# Reshaping a minibinder against a PaaX-like Cas2-like domain

The target was the transcriptional repressor PaaX-like central Cas2-like domain-containing protein from the Microgenomates group.

Target sequence: MEIKKRTITFGKMLEFIDNFGKDYFPLTKYDAWKRVYSGSFNLKSLEHYFPSHIERAVAGLLRKGWVEKVETNKGTMVKITKFGQMQILQYDLEKMALNKDRWDGKWRIIFFDIIELDRKKRNNLRKYLRKLGLYPMQESVYVSPYDCDREIQYLREILDVPHSVKIGVLEQLENSEDLKKIFKL

Starting minibinder: GELEEAEERDLASMSLEDLEESKREQEADREFMLSFDAKFMRELREWLASGEGDEEDREYLARLEEGTRLDVADYEALIAHIEAAIARKQ

This is the structural model for those sequences.
Amino acid sequence: MEIKKRTITFGKMLEFIDNFGKDYFPLTKYDAWKRVYSGSFNLKSLEHYFPSHIERAVAGLLRKGWVEKVETNKGTMVKITKFGQMQILQYDLEKMALNKDRWDGKWRIIFFDIIELDRKKRNNLRKYLRKLGLYPMQESVYVSPYDCDREIQYLREILDVPHSVKIGVLEQLENSEDLKKIFKL
Amino acid sequence: GELEEAEERDLASMSLEDLEESKREQEADREFMLSFDAKFMRELREWLASGEGDEEDREYLARLEEGTRLDVADYEALIAHIEAAIARKQ
């Protein structure tokens, strides 16, 4: 019996492309199978979707500029744009807000040192950290009870500040009762 | 065209139950994605109105507005296709 196939949504296609981060996502099934199926959980799930609907979903992402076509010696592929990376981040954050994990009792501290010449990047970083739900302990120090490694990696890449933003994990933090109240823990 | 014909064949191959599930999934995805885009566009407009935004932010807003409009058309076209396939099975 053949694998039963179904339609795919834009949201689901975005999740598959998100698996590659800044890596290329192959447009053809053959390239995807040849290249990555031993290591990619999400690509194996594509066999459950009609190719015509995968193509439709990708076309929509191309229209919005979230992905762009790249011709390679391995075939036509798509790459997530800077624009799409921001949308995927916000999409992932919206979904995480709906399905927050149980708190493990640890605090994630994000701190940065971005020079004055890059003040626009610094201001954008603060904006996105607040949008992610992190709390500003100081001008350049933000805190979260939730794992945000992936989101911070995306922000570093999108804002082109790969060495200016650091993450720490603390087992405990003084005055954490105020933070527990802020995060409703 | 060729893609549209493939889509019609694919939908025709689905059971009525699967077609109805697919329609619900597309409608839910539409609602979520449009609400997501609308929230972000509102925030971006407020950012621009505050004087903090730049030309890149304006270009991003314009692209998002156009993309959302085209996405609405795409959802409606696919949902209509699914509805037609449902009607043929009844």
């Amino acid at each position: 019996m053949e694998i039963k196939k179904r339609t795919i949504t834009f949201g689901k296609m975005l999740e598959f492309i998100d698996n590659f981060g800044k890596d290329y996502f192959p447009l053809t099934k053959y390239d995807a199978w040849k290249r990555v199926y031993s290591g990619s959980f999400n690509l194996k799930s594509l066999e459950h979707y009609f190719p015509s609907h995968i193509e439709r979903a990708v076309a929509g992402l191309l229209r919005k500029g979230w992905v762009e076509k790249v011709e390679t010696n391995k075939g036509t592929m798509v790459k997530i744009t800077k624009f799409g990376q921001m949308q995927i981040l916000q999409y992932d954050l919206e979904k995480m807000a709906l399905n927050k994990d149980r708190w493990d009792g640890k605090w994630r501290i994000i701190f940065f040192d971005i020079i004055e010449l890059d003040r626009k990047k610094r201001n954008n970083l603060r904006k996105y950290l607040r949008k992610l739900g992190l709390y500003p302990m100081q001008e350049s120090v933000y805190v979260s009870p939730y794992d945000c490694d992936r989101e911070i990696q995306y922000l570093r890449e999108i804002l082109d500040v790969p060495h200016s933003v650091k993450i720490g994990v603390l087992e405990q933090l003084e005055n954490s009762e105020d933070l527990k109240k802020i995060f409703k823990l | 065209g060729e893609l549209e014909e493939a889509e019609e064949r694919d939908l025709a191959s689905m059971s009525l139950e699967d077609l109805e599930e697919s329609k619900r999934e597309q409608e839910a995805d539409r609602e979520f994605m449009l609400s997501f885009d609308a929230k972000f566009m509102r925030e971006l407009r407020e950012w621009l109105a505050s004087g903090e935004g730049d030309e890149e932010d304006r270009e991003y807003l314009a692209r998002l507005e156009e993309g959302t409009r085209l996405d609405v058309a795409d959802y409606e076209a696919l949902i209509a296709h699914i509805e037609a396939a449902i009607a043929r099975k009844q």

Every structure and binding outcome described here came from prediction, and none was measured.

## Design 1: Phe32Tyr, Phe40His, Glu56Gln

In the starting binder, the first reference, Phe32 lay against target Tyr91 and Phe40 against target Gln90, while Glu56 had no stable partner. With the three swaps introduced, the predicted verdict for binding was essentially no change, and they were dropped.

Tyr32 and His40 kept the same partners, and Gln56 only grazed target Lys120. One flat ring could apparently stand in for another here.

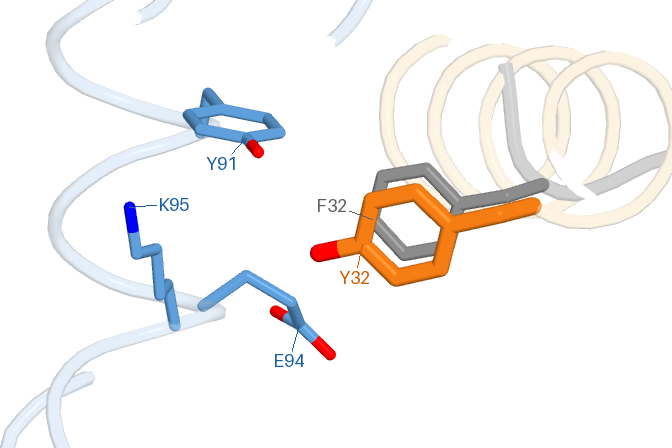
Phe32Tyr near target Tyr91, Glu94 and Lys95, with the old side chain gray, the new one orange and target residues blue. Only one of the repeated predictions is pictured each time, with dashes for its possible hydrogen bonds; the text follows the consensus of the predictions, so the two can differ.

## Design 2: Ala6Leu, Glu7Leu, Ser13Asp

On the binder's first helix, Glu7 formed a salt bridge with target Arg56, while Ala6 and Ser13 brushed target Ser52 and Phe50, respectively. Against the reference, this variant roughly tied on predicted affinity and was set aside.

Leu6 settled against target Pro51 and Ser52, Leu7 met target Ser52 and His53, and Asp13 found no lasting contact. The added packing may have offset the lost salt bridge.

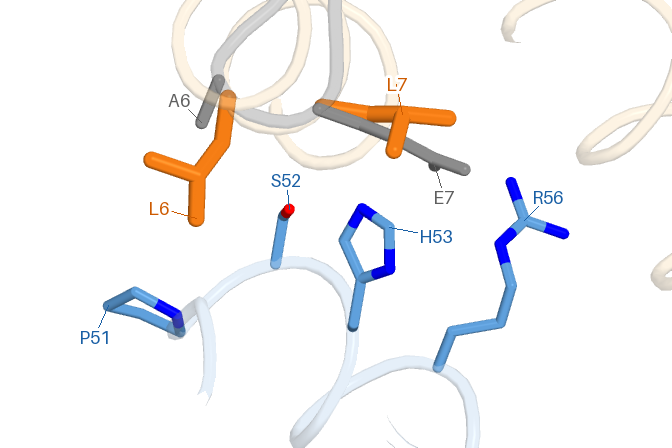
Glu7Leu and Ala6Leu beside target Pro51, Ser52, His53 and Arg56.

## Design 3: Arg63Leu

Binder Arg63, on the third helix, rested against target Lys64 and Phe83. In the Arg63Leu variant, the binder's modelled hold on the target was stronger, and this became the reference.

Leu63 kept the contact with target Lys64, although binder Asp29 lost its hydrogen bond to the backbone of target Gly11. Leucine probably helped by preserving packing while removing a positive charge next to the target's own Arg63 and Lys64.

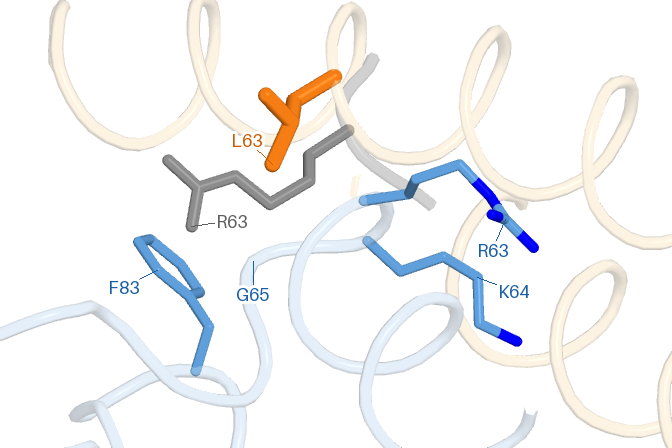
Binder Arg63Leu with target Arg63, Lys64, Gly65 and Phe83.

## Design 4: Asp10Arg

Binder Asp10, in the first helix, lay against target Phe50 and hydrogen-bonded to target Ser52. Once arginine was introduced, the prediction was impaired binding, so the reference stood.

Arg10 still met target Phe50, but the hydrogen bond was gone, as was the bridge from binder Glu7 to target Arg56. Binder Leu3 and Met14 also lost contacts, suggesting that the long, positive side chain unsettled this whole helix.

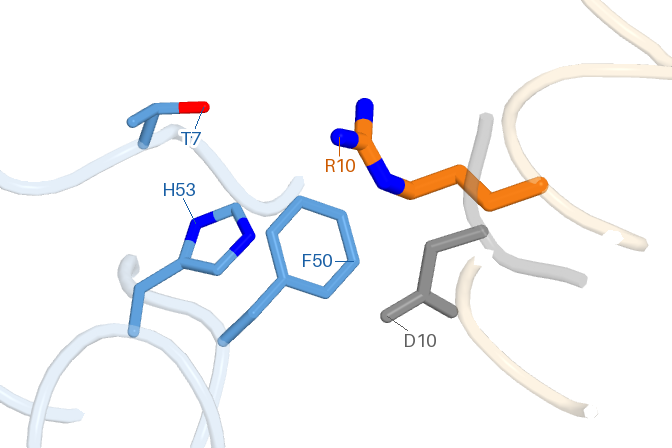
Asp10Arg near target Thr7, Phe50 and His53, with the old binder laid onto the new pose.

## Design 5: Asp57Trp, Asp74Gln, Leu78Ser

Along the binder's third helix, Asp57 grazed target Phe83, Asp74 formed salt bridges with target Arg56 and Arg63, and Leu78 leaned on target His53 and Arg56. This variant lost to the reference on predicted affinity and was discarded.

Trp57 reached target Phe83 and Met86, but Gln74 offered only packing and a hydrogen bond to the arginines, and Ser78 hardly reached target Arg56. Losing charge pairing and leucine packing plausibly outweighed the tryptophan's contacts, though the swaps were not separated.

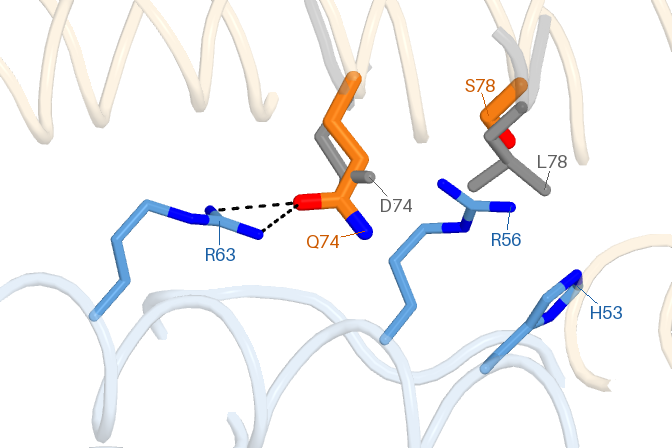
Asp74Gln and Leu78Ser facing target His53, Arg56 and Arg63.

## Design 6: Glu56Lys

In the current reference, binder Glu56 formed a salt bridge with target Lys82 and touched target Phe83. In the Glu56Lys variant, the computed hold was far weaker, and the swap was rejected.

Lys56 made no stable contact, and binder Phe32 and Phe36 both lost target Phe10. Charge reversal probably turned attraction into repulsion. The glutamine tolerated in design 1 was neutral, and it had replaced a glutamate that was not yet engaged.

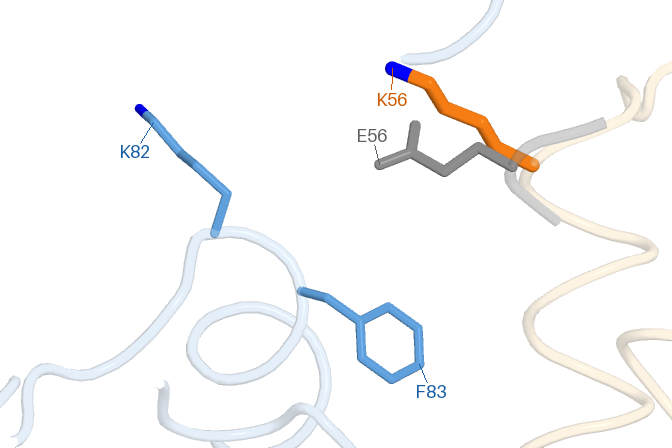
Glu56Lys beside target Lys82 and Phe83.

## Design 7: Glu43Pro

Binder Glu43, in the second helix, formed a salt bridge with target Lys131. With proline in its place, the predicted verdict was severe impairment, and the reference stayed.

Pro43 had no steady partner, and binder Met33 and Phe36 came away from target Phe10. Proline cannot donate a helical backbone hydrogen bond, so it may have distorted the helix as well as removing the bridge.

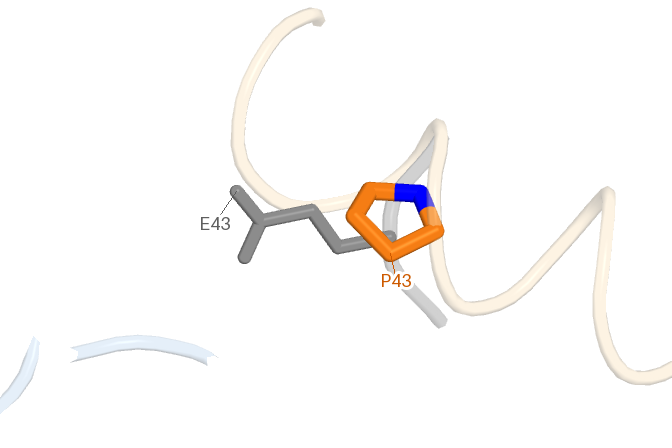
Glu43Pro, with the old binder laid onto the new pose and no target residue near enough to draw.

## Design 8: Glu25Pro, Phe36Ile, Lys39Arg

In the binder's second helix, Glu25 skimmed target Thr9, Lys39 paired with target Glu94, and Phe36 nestled among target Phe10, Trp66, Gln87, Gln90 and Tyr91. Against the reference, the variant came out about even on predicted affinity and was not kept.

Pro25 stayed peripheral, Ile36 met target Tyr91 and Glu94, and Arg39 kept the salt bridge while approaching the like charge of target Lys131. New packing by binder Glu7 may have compensated, but the contacts did not really explain why a helical proline and the loss of the ring cost so little.

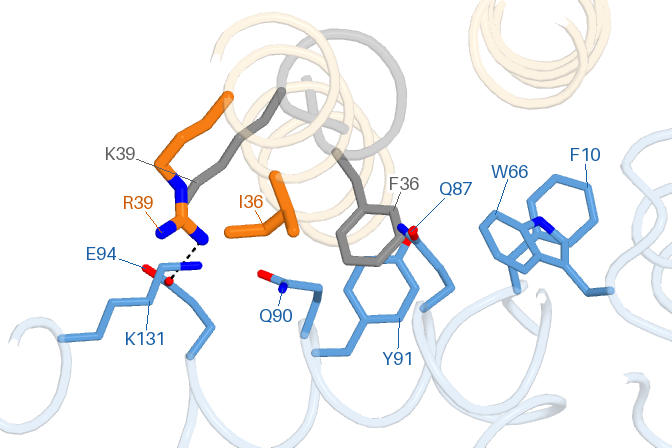
Phe36Ile and Lys39Arg among target Phe10, Trp66, Gln87, Gln90, Tyr91, Glu94 and Lys131.

## Design 9: Phe32Tyr, Phe40Glu, Asp71Asn

Binder Phe32 touched target Phe10 and Tyr91, Phe40 lay across target Met86, Gln87 and Gln90, and Asp71 formed salt bridges with target Arg63 and Lys64. This variant was predicted to hold the target more strongly, and all three swaps entered the reference.

Tyr32 kept target Tyr91, and Glu40 formed a salt bridge with target Lys131. Asn71 tucked against target Phe10 and Gly60, hydrogen-bonding to the Gly60 backbone and to target Arg63. The new charge pair or the amide's hydrogen bonds could explain the gain, but no swap was tested alone.

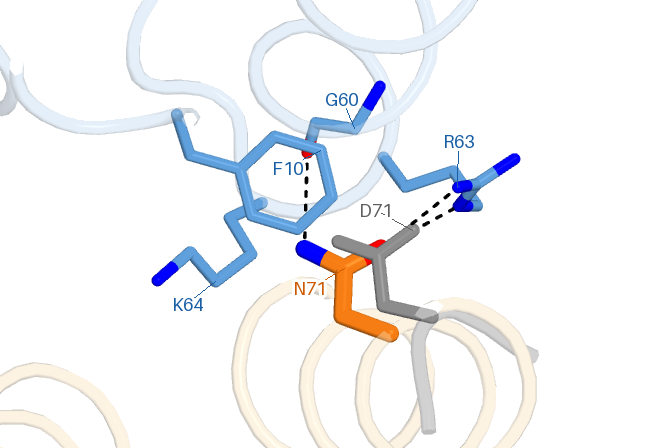
Asp71Asn with target Phe10, Gly60, Arg63 and Lys64.

## Design 10: Glu52Phe

Binder Glu52 sat in a loop without a consistent target contact. When phenylalanine was introduced, predicted binding hardly changed, and the swap was left behind.

Phe52 reached target Asn123, but a lone contact from a loop to a polar residue presumably added little.

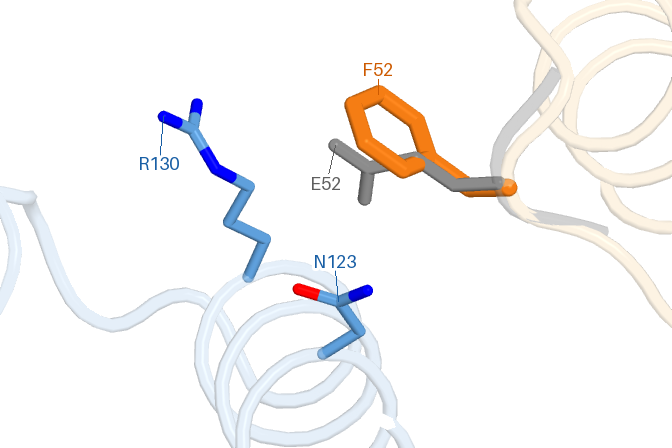
Glu52Phe near target Asn123 and Arg130.

## Design 11: Met14Lys, Phe36Ala, Leu78Arg

Binder Met14, in the first loop, touched target Arg6 and Phe50. Phe36 lay against target Trp66, Gln87 and Gln90, and Leu78 against target Arg56. The variant lost heavily to the reference on predicted affinity and was dropped.

Lys14 scarcely reached target Phe50, Ala36 lost steady contact, and Arg78 put a positive charge against target Arg56. Lost hydrophobic packing and added repulsion probably both contributed.

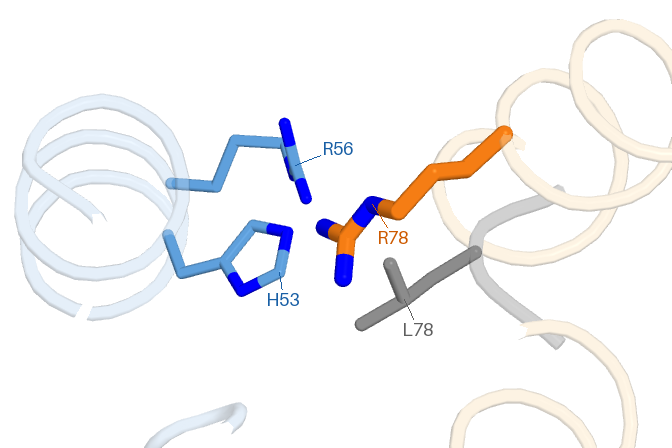
Leu78Arg beside target His53 and Arg56.

## Design 12: Glu27Ile

Binder Glu27, on the second helix, had no regular partner on the target. In the Glu27Ile variant, the modelled hold was about unchanged, and the reference remained.

Ile27 was equally unengaged, which likely explains the tie despite some new packing along the binder's first helix.

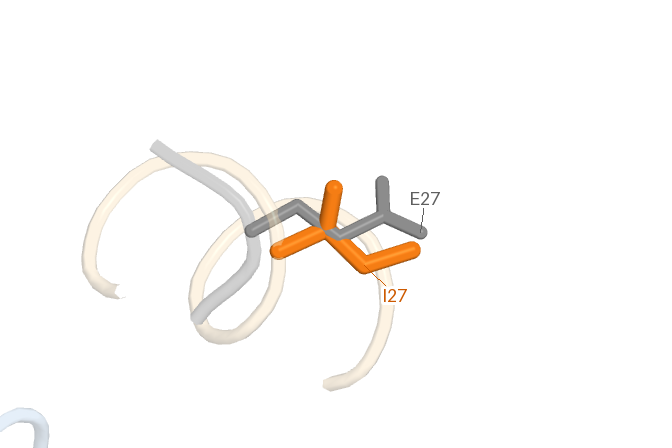
Glu27Ile, with no target residue close enough to draw.

## Design 13: Tyr75Leu

Binder Tyr75, on the third helix, leaned against target Phe10. With leucine introduced, the computed verdict was no real change in binding, so tyrosine stayed.

Leu75 made the same contact, suggesting that a hydrophobic side chain could serve without the ring or hydroxyl.

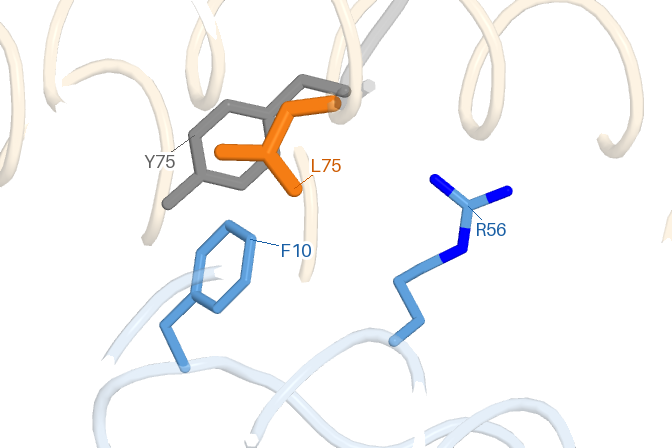
Tyr75Leu near target Phe10 and Arg56.

## Design 14: Glu25Tyr, Tyr60Ile, Asp74Asn

In the reference, binder Glu25 formed a salt bridge with target Arg6, as Asp74 did with target Arg56 and Arg63. Binder Tyr60 hydrogen-bonded to target Trp66 and touched target Phe83. On predicted affinity, this variant lost by a wide margin and was rejected.

Tyr25 only brushed target Arg6 and Thr9, Ile60 kept target Phe83 without the hydrogen bond, and Asn74 hydrogen-bonded to target Arg56 and Arg63. As in design 5, an amide seemed a poor substitute for Asp74, although the other swaps could share the blame.

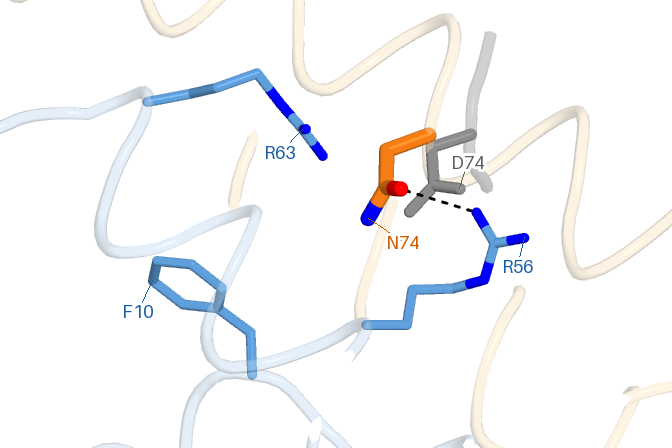
Asp74Asn with target Phe10, Arg56 and Arg63.

## Design 15: Ser13Thr, Met41Ile, Leu63Gln

Binder Ser13 grazed target Phe50, Met41 had no stable contact, and Leu63 now only skimmed target Arg63, Lys64 and Gly65. In this variant, the predicted hold was stronger, and it became the reference.

Thr13 and Ile41 gained no contacts, whereas Gln63 lay against target Lys64 and Gly65 and hydrogen-bonded to the backbone of target Leu62. Like leucine, glutamine avoided a positive charge here, and its extra bond may have helped. Binder Glu7 also regained its bridge to target Arg56, however, and the gain belongs to the swaps as a set.

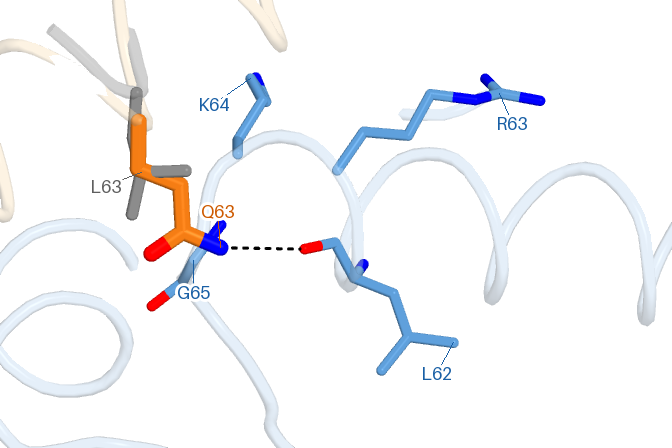
Binder Leu63Gln beside target Leu62, Arg63, Lys64 and Gly65.

## Design 16: Met33Arg, Asp57Leu, Asp74Gly

Binder Met33 sat among target Phe10, Leu14 and Trp66, Asp57 brushed target Phe83, and Asp74 still bridged target Arg56 and Arg63. With these swaps, binding was predicted to suffer, and the reference stood.

Arg33 kept target Phe10 but turned to hydrogen-bond with target Tyr91, Leu57 found no partner, and Gly74 retained only a backbone hydrogen bond to target Arg56. Placing a charge in a hydrophobic patch and losing the aspartate's bridges were both plausible costs.

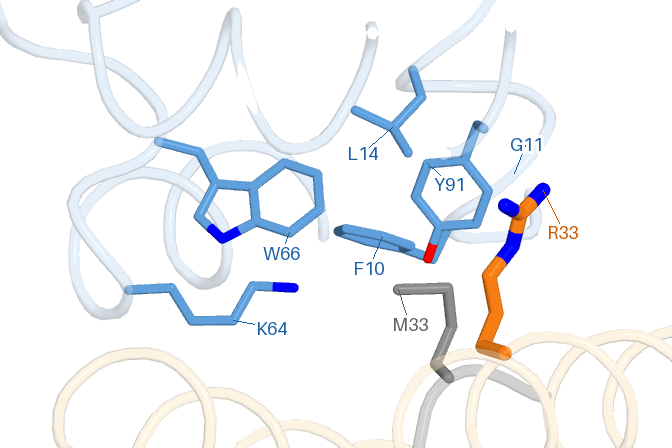
Met33Arg among target Phe10, Gly11, Leu14, Lys64, Trp66 and Tyr91.

## What the target wants from a binder

Design 15 was the best overall, with predicted binding far better than the start. It carried Ser13Thr, Phe32Tyr, Phe40Glu, Met41Ile, Arg63Gln and Asp71Asn.

Final minibinder: GELEEAEERDLATMSLEDLEESKREQEADREYMLSFDAKEIRELREWLASGEGDEEDREYLAQLEEGTRLNVADYEALIAHIEAAIARKQ

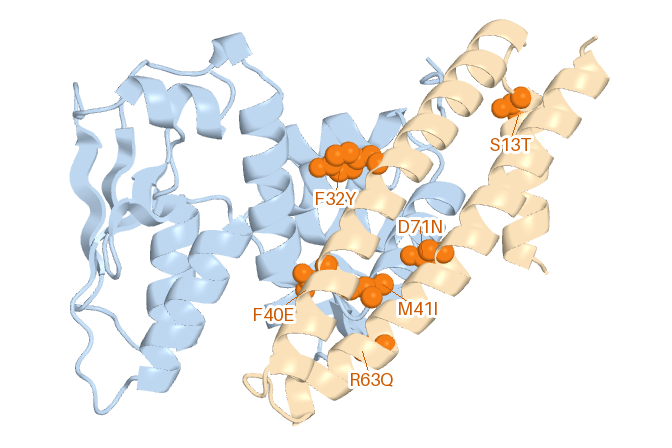
The final complex, with the target pale blue, the binder pale orange and side chains that differ from the start as orange spheres.

The predictions favored acidic side chains facing this target's many basic residues. Binder Asp74 paired with target Arg56 and Arg63, Glu56 with target Lys82, Glu40 and Glu43 with target Lys131, and Glu25 with target Arg6. Every design that replaced Asp74 fared worse, though always alongside other swaps. Neutral amides suited binder positions 63 and 71, where they could hydrogen-bond to the target backbone, while binder Asp10 and Tyr60 bonded to target Ser52 and Trp66.

Among these polar anchors, the favored designs kept hydrophobic packing: binder Met33 and Phe36 around target Trp66, Met14 on target Phe50, and Leu78 along target Arg56. Isoleucine at binder position 36 was tolerated in one combination, as was leucine alone at 75, but hydrophobic swaps at 27 and 52 brought no clear benefit. The predictions argued most directly against positive charge at binder positions 10, 56 and 63 and against proline at 43, with less certain warnings against arginine at 33 or 78 and alanine at 36.